Design of a nanobody against a MerR family transcriptional regulator from Myxococcia

Target sequence, possibly a single domain of the protein: MTRRSVRTSEVLVFLGAREETAFFRRLREEGLFEGAELAPEEAEELRLAKLLMEELGVNAEGVDVALHLRRRLFALEQRARALADALERERKKR

Starting nanobody, numbered sequentially along the chain: QVQLQESGGGLVQAGGSLRLSCAASGSTSRIKSFGWYRQAPGKEREQVAGIDSRDYPDYADSVKGRFTISRDNDTVYLQMNSLKPEDTAVYYCAAGRSLLIGGESYYGYWGQGTQVTVSS

Predicted structure:
Amino acid sequence: MTRRSVRTSEVLVFLGAREETAFFRRLREEGLFEGAELAPEEAEELRLAKLLMEELGVNAEGVDVALHLRRRLFALEQRARALADALERERKKR
Amino acid sequence: QVQLQESGGGLVQAGGSLRLSCAASGSTSRIKSFGWYRQAPGKEREQVAGIDSRDYPDYADSVKGRFTISRDNDTVYLQMNSLKPEDTAVYYCAAGRSLLIGGESYYGYWGQGTQVTVSS
């Protein structure tokens, strides 16, 4: 494995939490972050999940929706950039 | 407790098609997403496709336009068209209780795998 994954437990320690911390247990009950390791983008999602739950009072179901929508937004931005690049190539042919 | 059973694998010539099926059984009411992964010998397991409870699909770039994921209740399918020798792998079904697709950390349930072999 050459990717930059980190242990889920280590990300939690960095965030000042543990696997038994209430917010994380509720996330696991919703089926989030069940793996022992996280990719960098998943570690960021855990950080955001903690922020949403502890600072803004969002429940785990709401976090699931929010993270899903965030990924959809990133996918749309990527498609929009690809379209913009294609249109620029057509403009240069004129 | 969720069990996943893949079927539909086999040997096919390049350019051919296969349809994989994955039946989920057990406590399936909380499943919100399915995914297909594959692992070729000596390589890391990689995502092929995912689908959430609203049937919103996502695909790896290497299979876009050739593979289609779909779902019918607790059965998920992977239609594989225009198969290439590099598609040869063991294909795994995965299921999760999260809307998120595309990351292994969001799938808590995995099947045993079904072999797909594409000959030239």
């Amino acid at each position: 494995m050459t990717r930059r994954s980190v242990r889920t437990s280590e990300v939690l320690v960095f965030l000042g939490a543990r696997e038994e911390t209430a917010f994380f247990r509720r996330l696991r009950e919703e089926g989030l972050f069940e793996g022992a390791e996280l990719a960098p983008e998943e570690a960021e999602e855990l950080r955001l999940a903690k922020l949403l739950m502890e600072e803004l009072g969002v429940n785990a179901e709401g976090v699931d929706v929010a993270l899903h929508l965030r990924r959809r937004l990133f996918a749309l931005e990527q498609r929009a950039r690809a379209l913009a690049d294609a249109l620029e190539r057509e403009r240069k042919k004129r | 407790q969720v069990q996943l059973q893949e079927s539909g694998g086999g040997l096919v010539q390049a350019g051919g098609s296969l349809r994989l099926s994955c039946a989920a059984s057990g406590s399936t009411s909380r499943i919100k997403s399915f995914g297909w992964y594959r692992q070729a010998p000596g390589k890391e397991r990689e995502q092929v496709a995912g689908i959430d409870s609203r049937d919103y699909p996502d695909y790896a770039d290497s299979v876009k336009g050739r593979f289609t994921i779909s779902r019918d209740n607790d059965t998920v399918y992977l239609q594989m068209n225009s198969l290439k020798p590099e598609d040869t792998a063991v294909y795994y079904c995965a299921a999760g209780r999260s809307l998120l697709i595309g990351g292994e950390s969001y799938y808590g349930y995995w099947g045993q795998g079904t072999q797909v072999t594409v000959s030239s």

All structures and binding outcomes described here were computed, and none was measured.

1. The replacement Gly108Arg, in CDR3 of the starting nanobody, scored below that design. The glycine's backbone had made a hydrogen bond to Glu34, in a loop of the target. An arginine might have paired with that acidic side chain, but the variant could not be placed on the target with confidence, so its contacts offered no explanation. The starting design remained the running best.

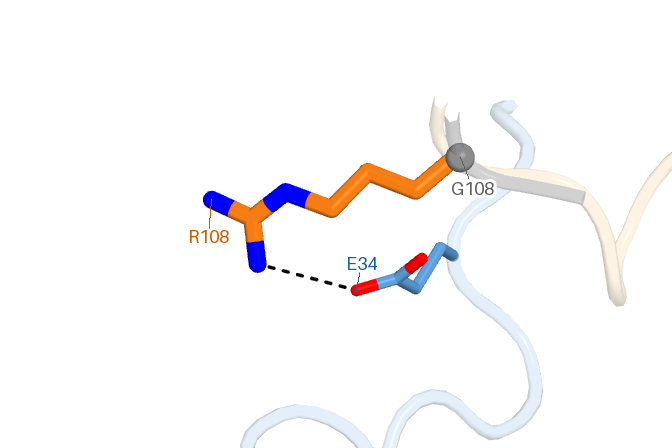
Gly108Arg beside target Glu34, with the old side chain in gray, the new one in orange and target residues in blue, as in all the close-ups. Only one of the repeated predictions is pictured each time, with dashes for its possible hydrogen bonds; the text follows the consensus of the predictions, so the two can differ.

2. With Glu104Arg, also in CDR3, the design was inferior to the running best by the score. The binder's glutamate had only grazed the target's Glu42, and reversing its charge would seem a way to turn repulsion into attraction. No reliable binding arrangement emerged, however, and the replacement was dropped. A nearby opposite charge was evidently not enough to recommend it.

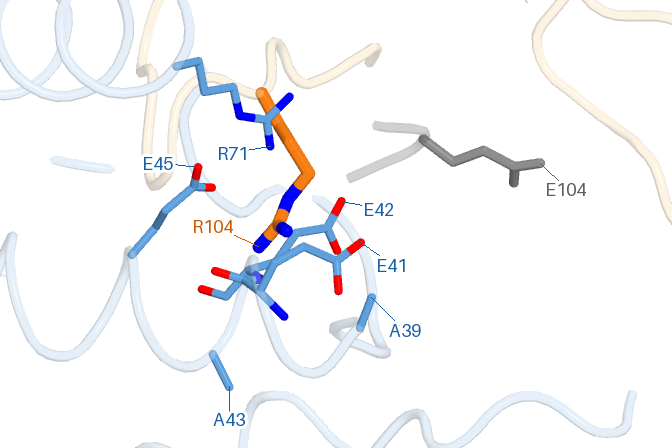
Glu104Arg laid onto the earlier design's pose, near target Glu41, Glu42, Glu45 and Arg71.

3. Leu100Ile, in CDR3, scored far above the starting design and became the running best. The leucine had rested against the target's loop residue Leu32 and its helical residues Leu67, His68 and Arg71. Isoleucine kept the helical contacts and gave up Leu32, so added contact did not explain the gain. The two side chains are equally large and similarly hydrophobic, but isoleucine branches closer to the backbone, which may have suited the helix surface or steadied CDR3.

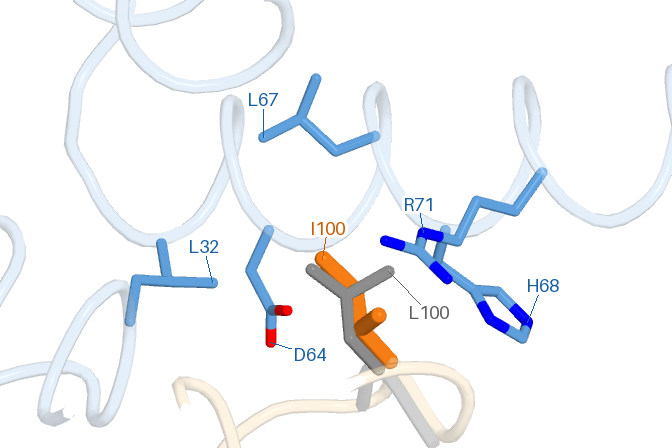
Leu100Ile among target Leu32, Leu67, His68 and Arg71.

4. Gly108Leu gave a design expected to be a much weaker binder than the running best. The glycine's backbone hydrogen bond to target Glu34 gave way to a complex too uncertain to interpret. Leucine has nothing to offer a carboxylate and allows less backbone freedom than glycine, and either could have mattered. Glycine was retained.

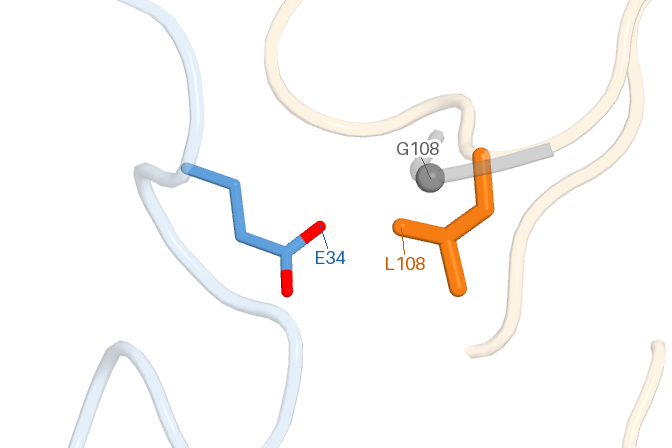
Gly108Leu next to target Glu34.

5. On replacement of CDR3 Tyr106 by leucine (Tyr106Leu), the modelled interface deteriorated sharply. The tyrosine had lain against the target's Leu32, Phe33 and Glu42, with a hydrogen bond to Glu45. The leucine variant had no dependable position on the target. It had given up both a broad, flat ring and a hydroxyl group, and this design alone could not separate the two losses. The running best was unchanged.

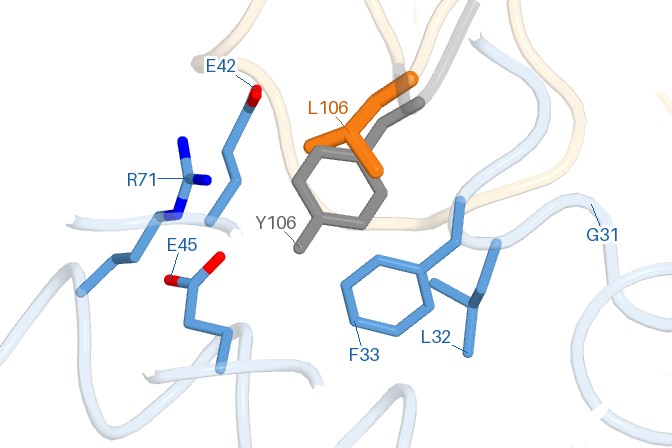
Tyr106Leu with target Leu32, Phe33, Glu42 and Glu45.

6. Ser98Tyr, in CDR3, scored far below the running best and was discarded. The serine had formed a hydrogen bond to Asp64 on the target's helix, whereas the tyrosine variant yielded no trustworthy complex. Both residues carry a hydroxyl, but tyrosine holds it much farther from the backbone, on a bulky ring. The likely reading was that this position had room only for a short side chain.

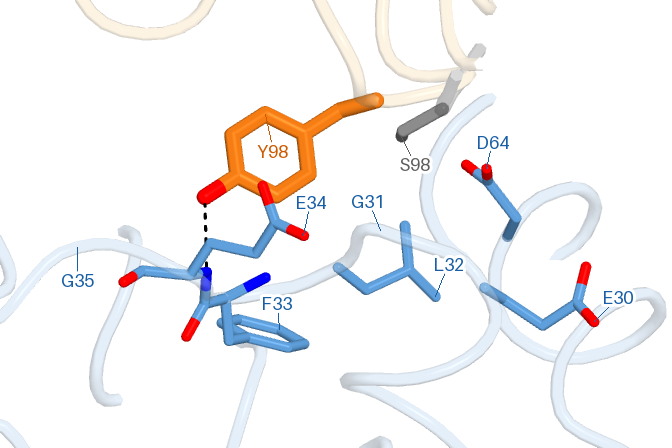
Ser98Tyr with target Asp64 and the stretch from Glu30 to Gly35.

7. The Leu99Ile design, changed in CDR3, was inferior by the score. Leucine had packed against the target's Asp64, Val65 and His68, while its backbone formed hydrogen bonds to Asp64 and His68. Isoleucine kept only the backbone bond to Asp64 and the packing against His68, and the salt bridge from CDR1 Lys32 to target Asp64 also disappeared. The exchange that had helped at the neighboring position seemed here to spoil the fit along the helix, so Leu99 stayed.

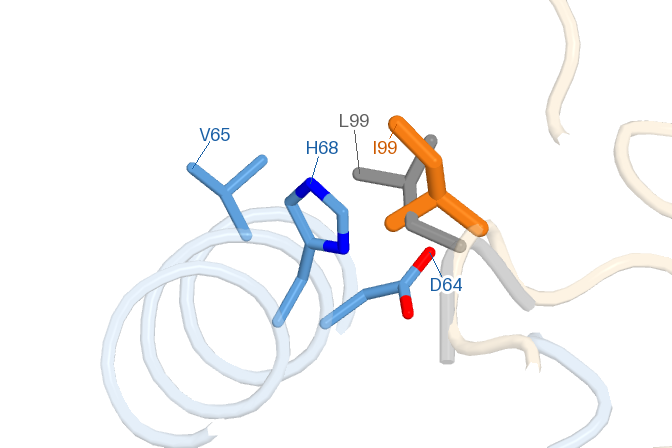
Leu99Ile against target Asp64, Val65 and His68.

8. Tyr106Phe produced a design expected to be a stronger binder, and it became the running best. Phenylalanine preserved the ring's packing against target Leu32, Phe33 and Glu42 while giving up the hydrogen bond to Glu45. Nearby, the binder's Ser105 gained a hydrogen bond to the backbone of target Glu37. Read alongside design 5, this suggested that the aromatic ring was the valuable part of the tyrosine and that the hydroxyl was dispensable.

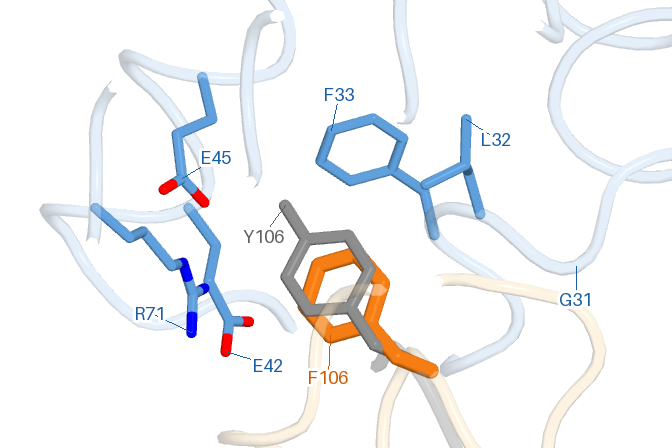
Tyr106Phe with target Leu32, Phe33, Glu42 and Glu45.

9. Gly108Arg, now made alongside Ile100 and Phe106, scored below the running best. The glycine had only brushed target Glu34, while the arginine lay against it and formed a salt bridge. However, the binder's Arg97 lost its hydrogen bond to the backbone of target Arg28 and its packing against Gly31, and Ser105 lost its bond to the Glu37 backbone. These losses may have outweighed the new charge pair. The replacement was not kept.

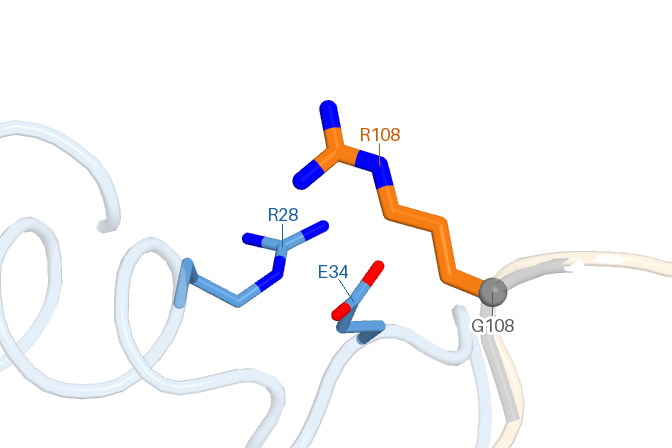
Gly108Arg with target Arg28 and Glu34.

10. With Gly103Ser in CDR3, the modelled interface deteriorated. Where glycine had scarcely reached target Glu42, serine formed hydrogen bonds to Glu42 and Arg71, but the surrounding contacts shifted. The backbone bond to Arg71 passed from the binder's Gly102 to Ile101, and Ser105 lost both packing and a backbone bond with target Phe33 while gaining a backbone bond with Gly35. The new hydrogen bonds apparently did not pay for that rearrangement, and the running best stood.

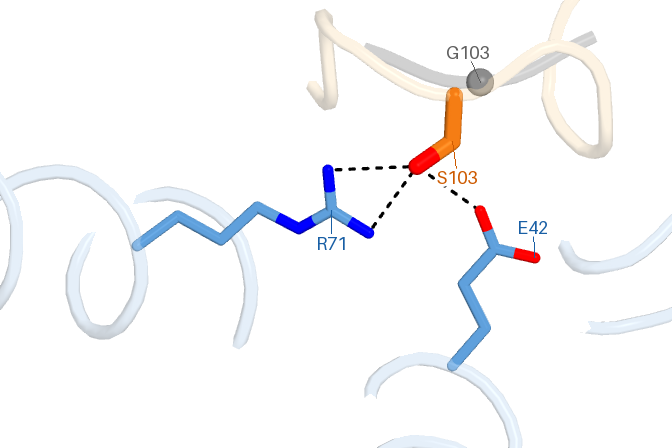
Gly103Ser with target Glu42 and Arg71.

11. Phe106Ile was far inferior to the running best by the score and was set aside. The phenylalanine had covered target Leu32, Phe33 and Glu42, but with isoleucine the complex could not be modelled convincingly. Leucine and isoleucine had now both fared badly where tyrosine and phenylalanine were accommodated. This implied that the patch needed the size and flat face of a ring, beyond simple hydrophobicity.

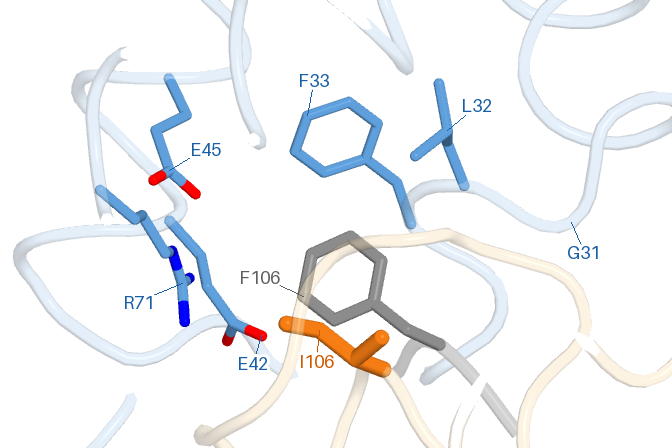
Phe106Ile with target Leu32, Phe33 and Glu42.

12. Gly96Ser, at the base of CDR3, scored far below the running best. The glycine had made no consistent contact with the target, and serine only skimmed Gly31. Farther along CDR3, Ser105 gained a backbone bond with target Gly35 but lost its packing against Phe33 and its bond to the Glu37 backbone. A side chain at the base may have shifted the loop, though these modest changes did not clearly explain so large a drop. The replacement was not adopted.

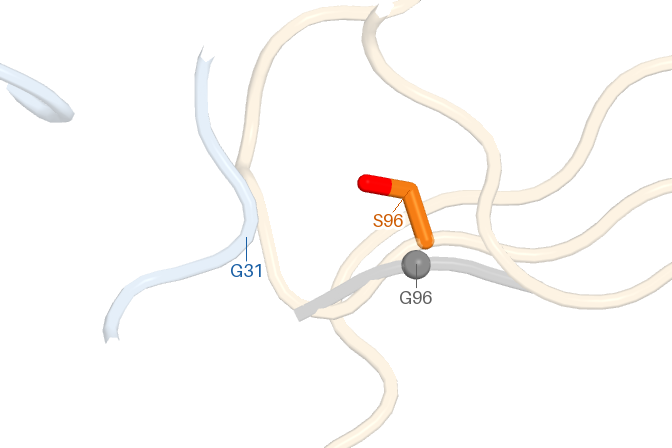
Gly96Ser near target Gly31.

13. The Ser105Gly design was expected to be a far weaker binder. Serine had made backbone-to-backbone hydrogen bonds with target Phe33 and Glu34, packed against Phe33 and bonded to the backbone of Glu37. Glycine retained only the bond with Glu34, and the binder's Lys64 came close to the like-charged Arg79 of the target. Removing the side chain probably loosened the stretch of CDR3 that followed the target's loop. Ser105 was retained.

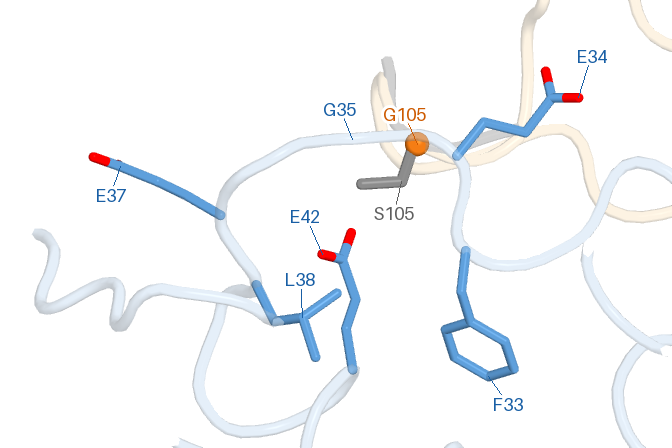
Ser105Gly with target Phe33, Glu34, Gly35 and Glu37.

14. After the replacement Phe106Asp, the modelled interface deteriorated severely. The ring's contacts with target Leu32, Phe33 and Glu42 had no counterpart, since no credible complex was obtained. Aspartate would put a small, negatively charged group on a partly hydrophobic patch bordered by Glu42 and Glu45, plausibly adding repulsion to the loss of packing. Phe106 remained in the running best.

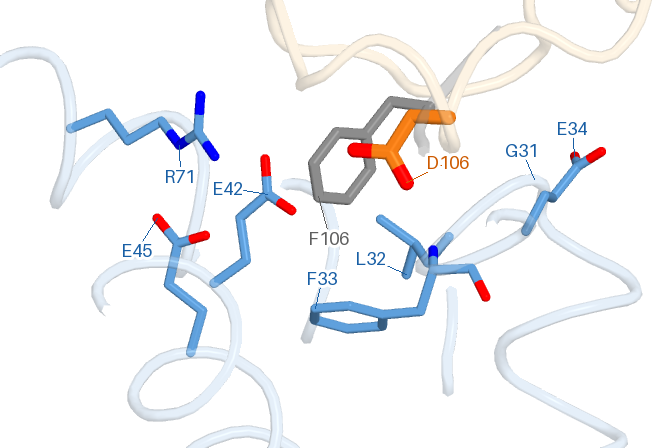
Phe106Asp laid onto the earlier design's pose, with target Leu32, Phe33, Glu42 and Glu45.

15. Ser98Tyr, Ile100Leu, Ser105Thr and Phe106Tyr, made together, scored far below the running best. Ser98 had contacted target Leu32 and Asp64, Ile100 the helix around His68, Ser105 the loop around Phe33, and Phe106 the patch beside it. The variant's placement was too uncertain to show which contacts survived. It reversed both earlier gains and included a replacement that had done badly alone, so it said little about threonine at position 105. None of the changes was kept.

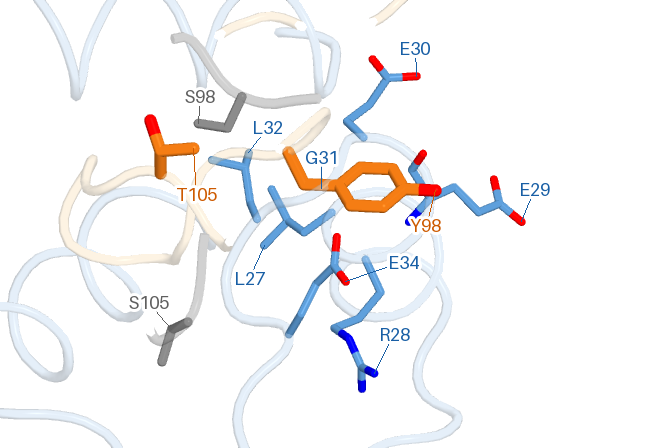
Ser98Tyr and Ser105Thr laid onto the earlier design's pose, with target Leu27 through Leu32 and Glu34.

16. Asp52Asn and Arg54Trp in CDR2, combined with Gly96Ser and Gly103Ser in CDR3, gave a design that was superior by the score and became the running best. Asn52 formed a hydrogen bond to target His68, which the aspartate had only grazed. Arg54 had had no stable partner, whereas Trp54 spread over Val65, His68 and Leu69, a largely nonpolar helix surface suited to a broad ring. The binder's Tyr56 also gained packing against His68. In CDR3, Ser96 lightly touched target Gly31 and Ser103 bonded to Glu42 and Arg71. Gly102 lost its backbone bond to Arg71, and Ser105 exchanged its Phe33 contacts for a backbone bond with Gly35. Each new serine had lowered the score alone, so the wider CDR2 contact may have compensated for them, but no single replacement could be credited.

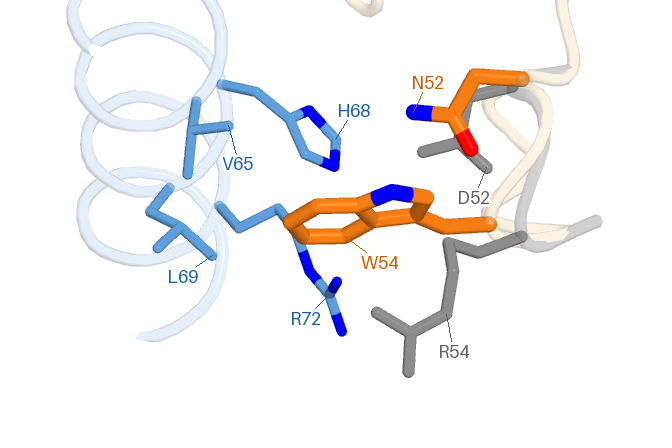
Arg54Trp and Asp52Asn with target Val65, His68, Leu69 and Arg72.

17. With Ser96Pro, Leu99Tyr, Gly102Arg and Ser105Asp, all in CDR3, the design was expected to be a much weaker binder. Ser96 and Gly102 had been marginal contacts for target Gly31 and Arg71, respectively, while Leu99 had engaged Asp64, Val65 and His68, and Ser105 had bonded to Gly35 and Glu42. The variant gave no reliable complex. Proline could have distorted the loop, tyrosine could have crowded the helix, and the new charges could have been repelled by Arg71 and Glu42. These possibilities could not be separated, and the whole set was dropped.

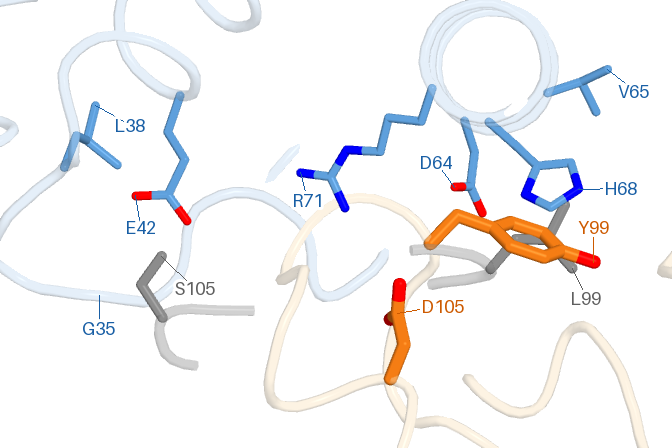
Leu99Tyr and Ser105Asp with target Gly35, Glu42, Asp64, Val65 and His68.

18. Gly108Arg, applied to design 16, scored above the running best and was kept. As in design 9, a faint glycine contact with target Glu34 became packing and a salt bridge, but this time no other contact was lost. The same replacement had been unfavorable in designs 1 and 9. Its value therefore seemed to depend on the rest of the binder, perhaps because the changes of design 16 had positioned CDR3 to accept the arginine.

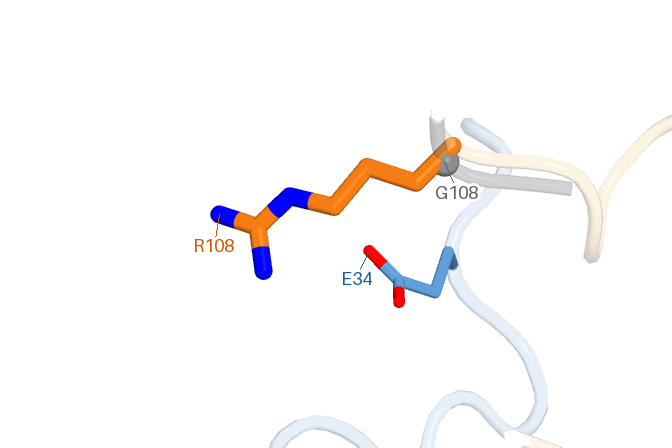
Gly108Arg alongside target Glu34.

Design 18 was the best overall. It scored far above the starting nanobody, had a confidently predicted interface, and carried Asp52Asn, Arg54Trp, Gly96Ser, Leu100Ile, Gly103Ser, Tyr106Phe and Gly108Arg.

Final sequence: QVQLQESGGGLVQAGGSLRLSCAASGSTSRIKSFGWYRQAPGKEREQVAGINSWDYPDYADSVKGRFTISRDNDTVYLQMNSLKPEDTAVYYCAASRSLIIGSESFYRYWGQGTQVTVSS

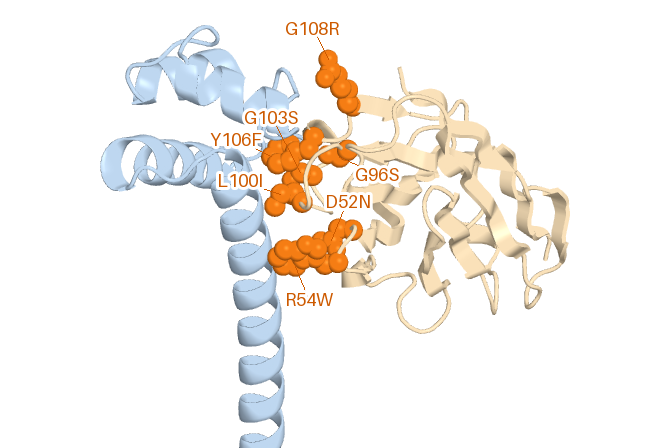
The whole final complex, with the target in pale blue, the binder in pale orange and the side chains that differ from the start as orange spheres.

The predictions favored a binder that gripped both the target's helix from Asp64 to Arg72 and its loop from Gly31 to Gly35. On the helix, they favored hydrophobic side chains of particular shape: leucine at binder position 99 and isoleucine at 100. A small serine at 98 and the positive charge of Lys32 served target Asp64, with Lys32 also pairing with Glu30. Asn52, Trp54 and Tyr56 of CDR2 gathered around target His68, and Ser103 linked Glu42 and Arg71, although the new residues among these were favored only as part of a combination.

On the loop side, the predictions favored an aromatic ring at binder position 106, preferably phenylalanine, against target Leu32, Phe33 and Glu42, with serine beside it at 105. Arginine at 108 suited target Glu34 only once the other replacements were in place. The predictions disfavored aliphatic or acidic residues at 106, tyrosine at 98, isoleucine at 99, glycine at 105, leucine at 108, arginine at 104, and serine introduced alone at 96 or 103. New salt bridges and hydrogen bonds did not by themselves secure a better score, and were best judged together with the contacts they displaced.